A minibinder against a GNAT-family N-acetylglutamate synthase

The binder covers a surface of helices and adjoining loops where acidic side chains lie among polar groups and nonpolar spots, including a leucine and a proline. The target is a GNAT-family N-acetylglutamate synthase from the Bacteroidota/Chlorobiota group, and the 94-residue binder meets it with helices 1 and 3. All structures and changes in binding described here are computer predictions, not laboratory measurements.

Target sequence: MHTVINDEAFLKKGFKISTDKSLLDFDMIYNYLSKESYWSKGIPVEKVKESIESSMCFGIYKDDKQIGFARVITDKAIFAYLCDVFILEDFRRLGLSKWLMQTILSHPDLQGLRRWLLATADAHGLYNQFGFTTINNPERWLGIYTPFKTDGEHK

Starting design: SDEEIQSLKQRLVNSLRFAQNQKLIAKEKGALGNPEIQRLLAEIEAQQEAIRRALEAYPGVPEEDKEREIERIQAQFKAVARTQRQLEAAVQAQ

The predicted pose of the binder on its target:
């Protein structure tokens, strides 16, 4: 059982989370993913655009400026893959990542799923609070990884 | 089973949280007086109350009927999810 996060407290401070793609600051998302992230460094701009178009997206905002993002690849019935989660550095350590996770996991389109999946290098403590654990029988999970031309070290 | 019921109780918590968040966003936008938003909020509240009562009554459901009752509660969650998507869209349009 995780601590319930108070939505009203964040809203009063000018924070907002929204699935409305028309609010997304594409340039901010692209620059972060391609230049700052360890998992997507060098990603081509068209791939970011395509991924947003085909996914459920959560923007997080301070006074209508986007300060973070999350993307969910899902059929809204059985499976969801959580990825591209970030909060800009100046806004970290305020509880916003927990609030973002609570908001994602409470969305009506994302209820009743059999499986959530994510990969993280360093945020296990955050995701464990929401019930994520290492996968049982990891040998049953297979992948093919093909780096983009400019993406040499991402795994 | 006890695990299924606890999962459904958590789903009600999630449903309540989502609706409250949409209500607060509508209030910030000055749209809380919008008749469609008010209607959708009232409908969601009634749907959530019906689910809450069904979950409270579940331990008393005869054993042979418990699987059917879980299926009924799951259908109630599908209905409230549809209303909540309508609320989200209406709030976003403001």

Each candidate is made from the template, meaning the best design so far. Target residues are labelled as such; all others are the binder's.

1. The first candidate combines N14->V, Q84->L and R85->S. On helix 1, N14 hydrogen-bonds to target Q111 and the target L105 backbone; on helix 3, Q84 rests on target P108 and R85 forms a salt bridge with target D109. It ranks far lower than the starting design, and no reliable binding arrangement emerges. Valine cannot make asparagine's side-chain hydrogen bonds, which may contribute, but the three effects cannot be separated.

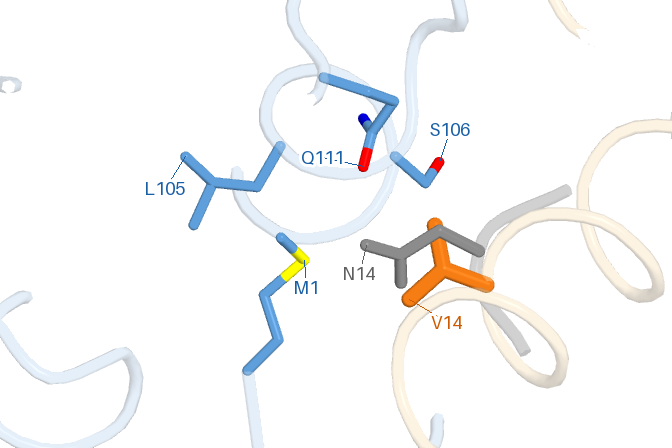
N14->V, with the old side chain in gray, the new one in orange, and target L105, S106 and Q111 in blue. Throughout, dashed lines are the polar contacts of just the one model drawn; the description keeps to bonds found in a majority of the models.

2. R11->K changes a residue lying against target Q111, and F18->W enlarges a ring resting on target H107 and P108. The candidate is expected to be a much weaker binder. Its placement is uncertain; the larger ring may fit this loop poorly, or lysine may substitute badly for arginine.

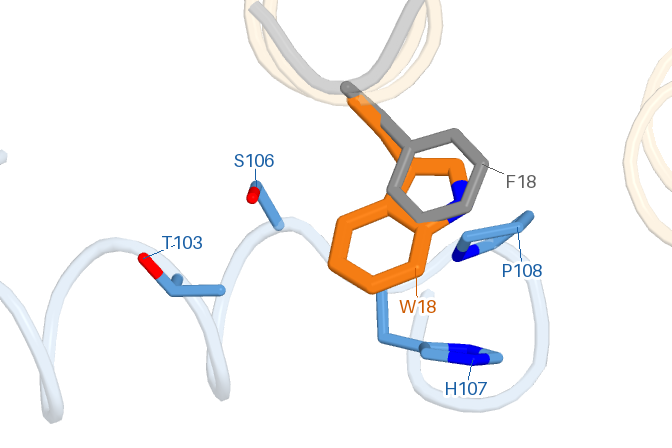
F18->W beside target S106, H107 and P108.

3. R17->Y, Q20->R and E28->Q all fall on helix 1. R17 hydrogen-bonds to target Q102, Q20 has no consistent partner, and E28 grazes target L11. This candidate ranks far higher and becomes the template, with all three edits carried forward. Y17 lies across target V4, D7, Q102 and S106 and hydrogen-bonds to target W99. R20 forms a salt bridge with target D7, which also gains a hydrogen bond from N21, while Q28 bonds to the target L11 backbone. A broad ring and a complementary charge plausibly anchor the helix, though no single edit can take the credit.

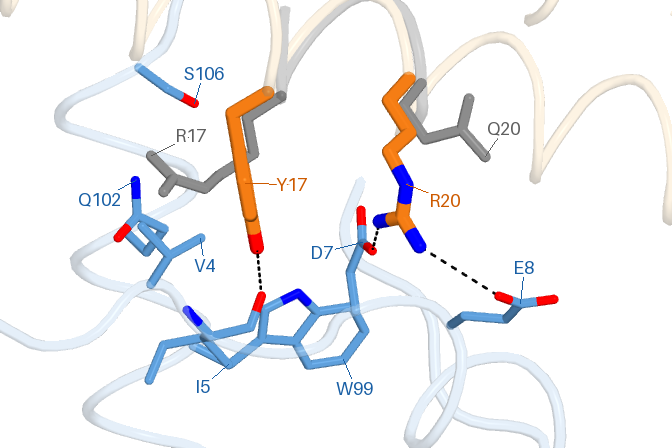
R17->Y and Q20->R among target V4, D7, W99, Q102 and S106.

4. N14->Q lengthens the amide that bonds to target L105 and Q111, while R85->H replaces the partner of target D109. The result ranks far below the template and has no dependable docked position. Glutamine's extra carbon could misalign the hydrogen bonds, although the histidine may also matter.

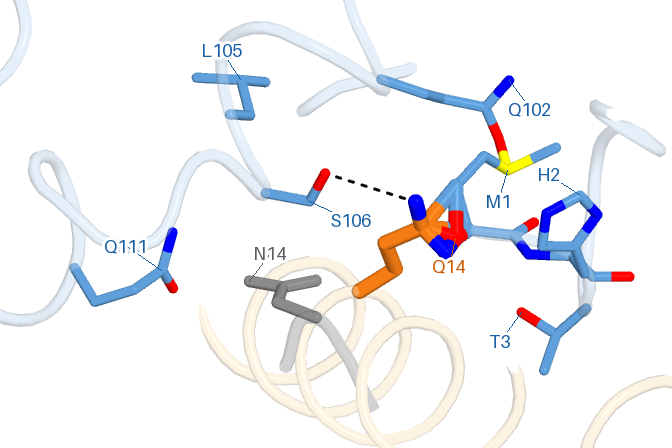
N14->Q near target L105, S106 and Q111.

5. R11->M alters the contact with target Q111, and L24->I reshapes a side chain touching target E8 and L11. A weaker binder is expected. The binder shifts: M11 meets target G112, I24 keeps only target E8, and N14 loses its hydrogen bonds. E3 now reaches target N136, and Q10 reaches target F130 and G131, but these contacts apparently do not make up for the losses.

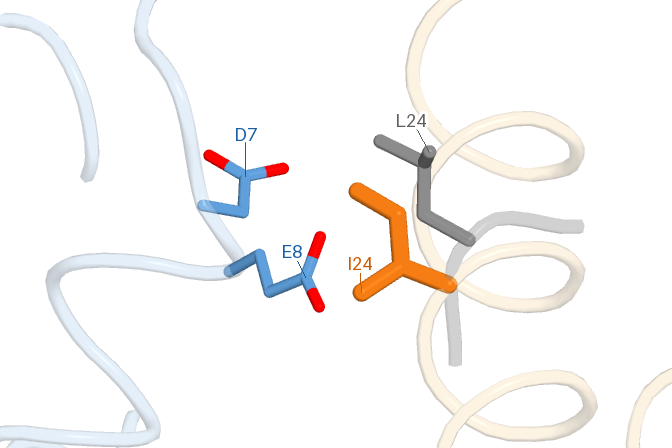
L24->I near target D7 and E8, with the old binder overlaid on the new pose.

6. Y17->R removes the ring bonded to target W99, and Q92->R replaces an amide that bonds to target T19 and touches target D20. The candidate ranks much lower. R92 keeps its contacts and adds a salt bridge to target D20, but R17 reaches only target Q102, and R20 and N21 lose their bonds to target D7. The losses along helix 1 probably outweigh the added charge pair.

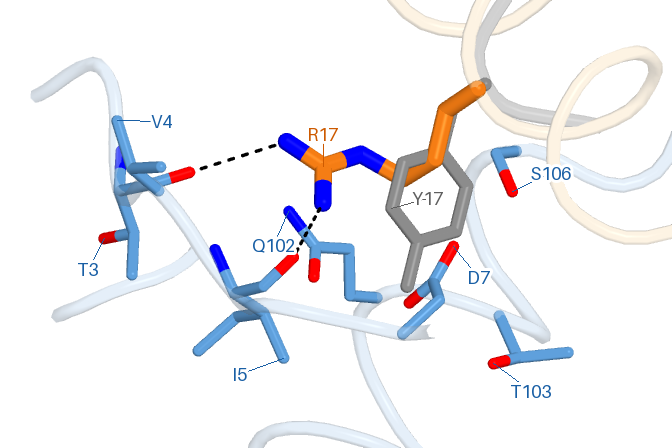
Y17->R with target V4, D7, Q102 and S106.

7. R11->E reverses the charge beside target Q111, and E88->D shortens the acid that hydrogen-bonds to target T19 and H107. Predicted binding is far weaker, and the binder cannot be placed with confidence. Aspartate may fall short of its partners, and another negative charge may be unwelcome near this acidic surface.

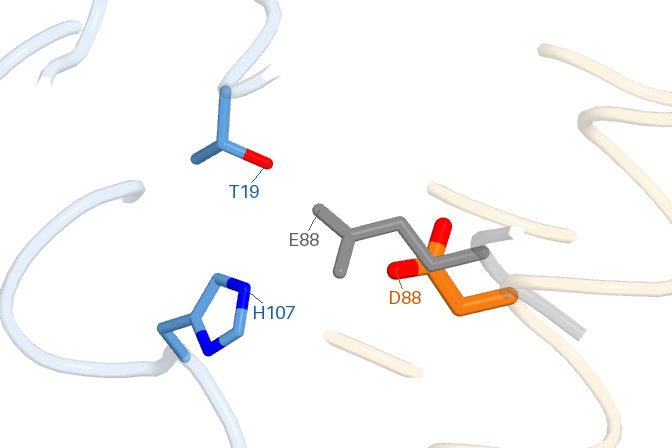
E88->D beside target T19 and H107.

8. I25->L changes a residue brushing target L11 and I17, while Q92->Y puts a ring where glutamine meets target T19 and D20. This pair ranks far lower. L25 only grazes target L11, and Y92 lies against target S18 and D20 without the hydrogen bond to target T19. That lost bond may matter, but these modest contact changes do not fully explain so large a drop.

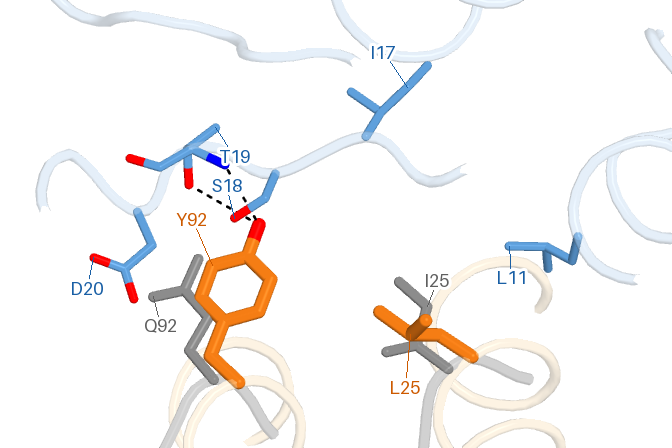
Q92->Y and I25->L with target L11, I17, S18, T19 and D20.

9. N21->L and R85->V put nonpolar side chains in place of a hydrogen bond to target D7 and a salt bridge to target D109, respectively. The candidate is expected to be a stronger binder, and both edits enter the template. L21 rests against target D7 and V85 against target P108, while Y17 gives up target V4 and gains a hydrogen bond to target D7. Nonpolar packing and the new tyrosine bond may more than repay the lost polar contacts; either edit could be responsible.

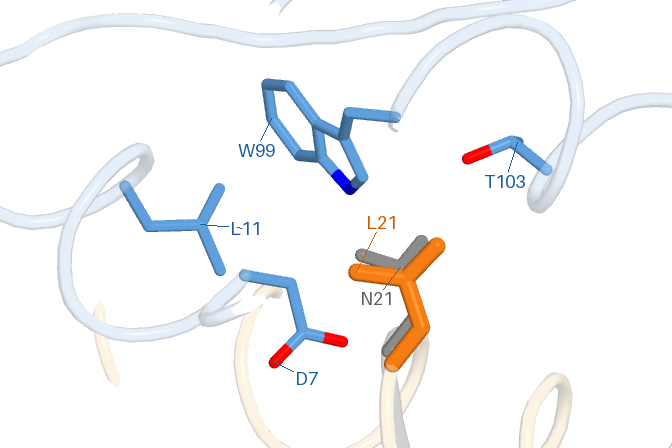
N21->L among target D7, L11, W99 and T103.

10. L21->F enlarges the residue against target D7, and E88->T replaces the acid bonded to target T19 and H107. Together they rank far below the new template, leaving no trustworthy model of the complex. Phenylalanine may crowd its site, and threonine lacks glutamate's reach and charge.

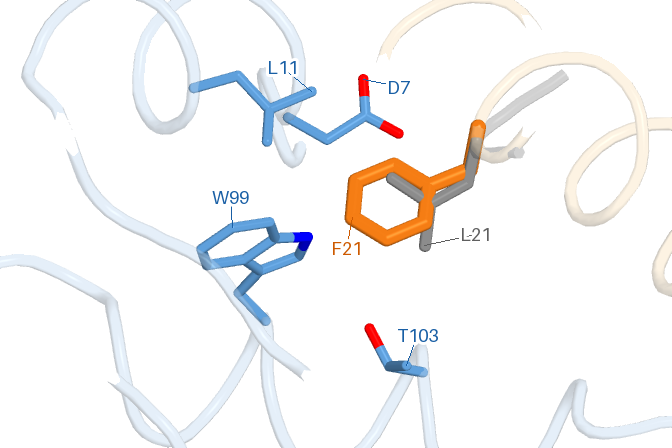
L21->F overlaid on the earlier pose, near target D7, L11, W99 and T103.

11. This candidate carries R11->H, F18->N and L24->R. R11 touches target Q111, F18 covers target S106, H107 and P108, and L24 meets target E8 and L11. It is expected to bind much more weakly. Its position is unresolved, but making two nonpolar contact residues polar is a plausible cause.

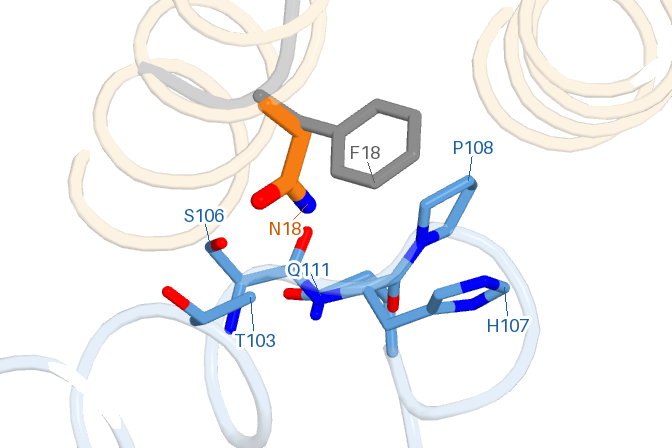
F18->N overlaid on the earlier pose, near target S106, H107 and P108.

12. L24->P, Q84->I and Q92->N change the residues touching target E8 and L11, target P108, and target T19 and D20, respectively. The combination ranks far lower. I84 and N92 keep their partners, but helix 1 rearranges its contacts: P24 meets target L11 and K16, R11 and N14 no longer lie against target Q111, and Y17 loses its bond to target D7. Proline, which interrupts helical backbone hydrogen bonding, is the likeliest cause, though it is not tested alone.

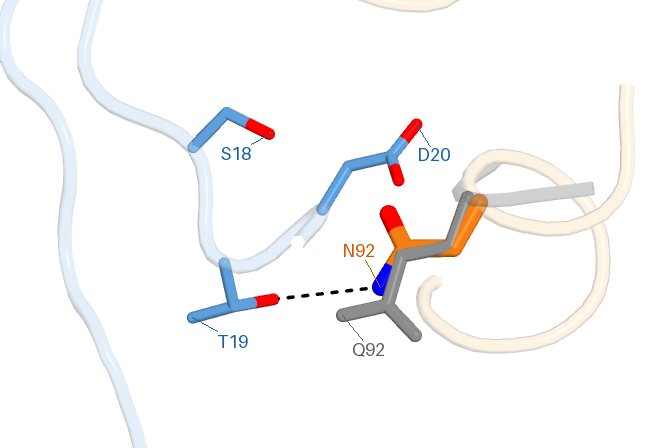
Q92->N beside target S18, T19 and D20, with the old binder overlaid on the new pose.

13. Y17->R and R20->Q restore two starting residues, replacing the ring bonded to target D7 and W99 and the arginine paired with target D7. The candidate ranks lower. R17 touches only target Q102, and Q20 finds no lasting partner. Since Q28 remains, this supports a contribution from Y17, R20 or both.

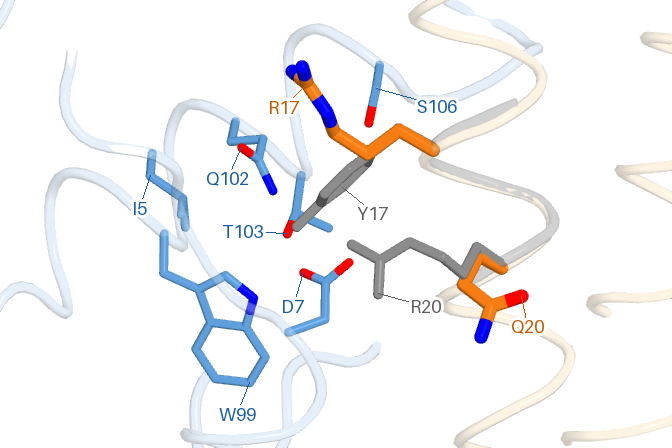
Y17->R and R20->Q near target D7, W99, Q102 and S106.

14. R11->S shortens the side chain against target Q111, and R20->K swaps the basic group paired with target D7. A much weaker binder is predicted. S11 only brushes target Q111 and G112, and K20 scarcely reaches target D7. On helix 3, V85 leaves target P108, E88 loses its bond to target H107, and Q92 loses its bond to target T19. Arginine's reach at one or both positions may help seat the whole binder.

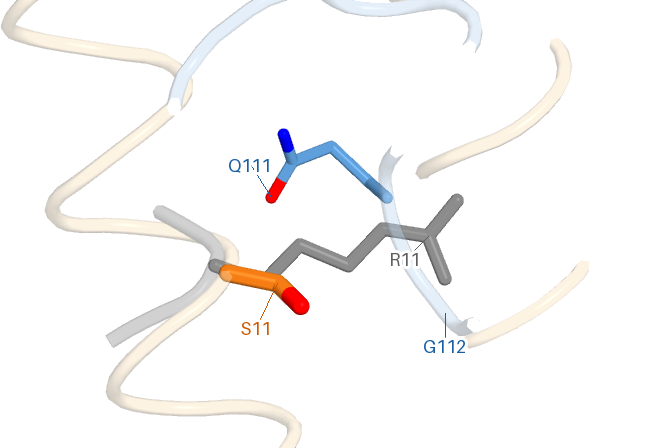
R11->S beside target Q111 and G112.

15. Y17->R replaces the ring bonded to target D7 and W99, L24->D changes the contact with target E8 and L11, and V80->A trims a residue with no regular target contact. This candidate ranks far lower. R17 keeps only target Q102, R20 loses its salt bridge, and A80 remains unengaged. D24 still touches target L11 but sits close to target D7 and E8, so charge repulsion probably compounds the loss of the ring.

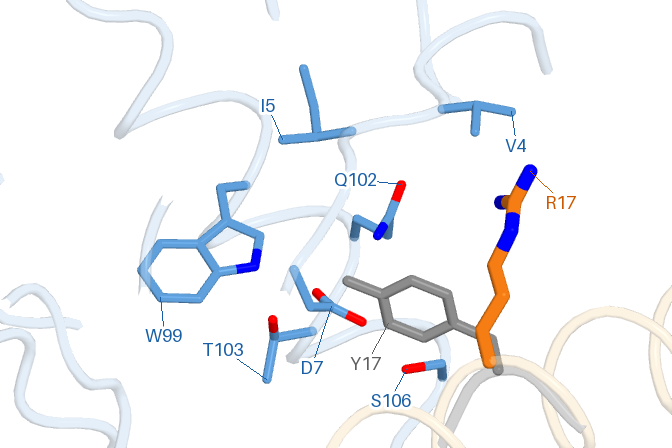
Y17->R among target D7, W99, Q102 and S106.

The best design is candidate 9, carrying R17->Y, Q20->R, N21->L, E28->Q and R85->V. It ranks far higher than the starting design, and its interface is predicted with confidence.

Final design: SDEEIQSLKQRLVNSLYFARLQKLIAKQKGALGNPEIQRLLAEIEAQQEAIRRALEAYPGVPEEDKEREIERIQAQFKAVARTQVQLEAAVQAQ

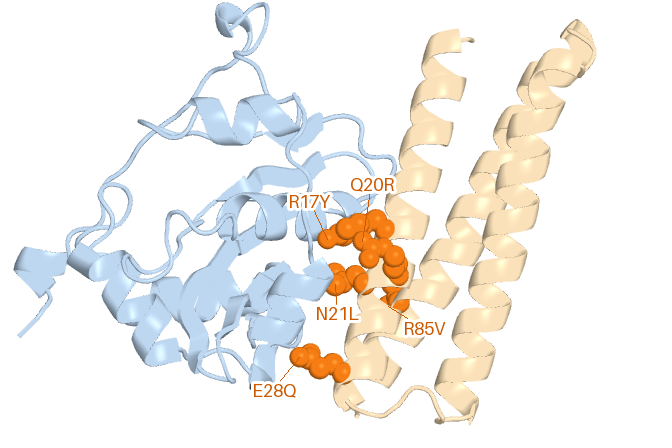
The final complex, with the target in pale blue, the binder in pale orange, and side chains that differ from the start as orange spheres.

On helix 1, the predictions favor surrounding target D7 with a hydrogen-bonding aromatic ring at Y17, a long positive side chain at R20 and a medium-sized nonpolar one at L21. Aliphatic L24 and I25 cover target L11, whose backbone bonds to the amide of Q28. Long R11 and the short amide of N14 meet target Q111, while the F18 ring lies on target S106, H107 and P108. On helix 3, they favor A81, Q84 and V85 around target P108, a full-length glutamate at E88 for target T19 and H107, and a hydrogen-bonding side chain at Q92. A salt bridge to target D109 appears dispensable.

The predictions disfavor an acid near target D7 and E8, proline within helix 1, loss of Y17, shorter side chains at E88 and bulkier ones at F18 or L21. Every candidate replacing R11, N14 or L24 also ranks lower. Because all candidates combine edits, these preferences for individual positions remain inferences.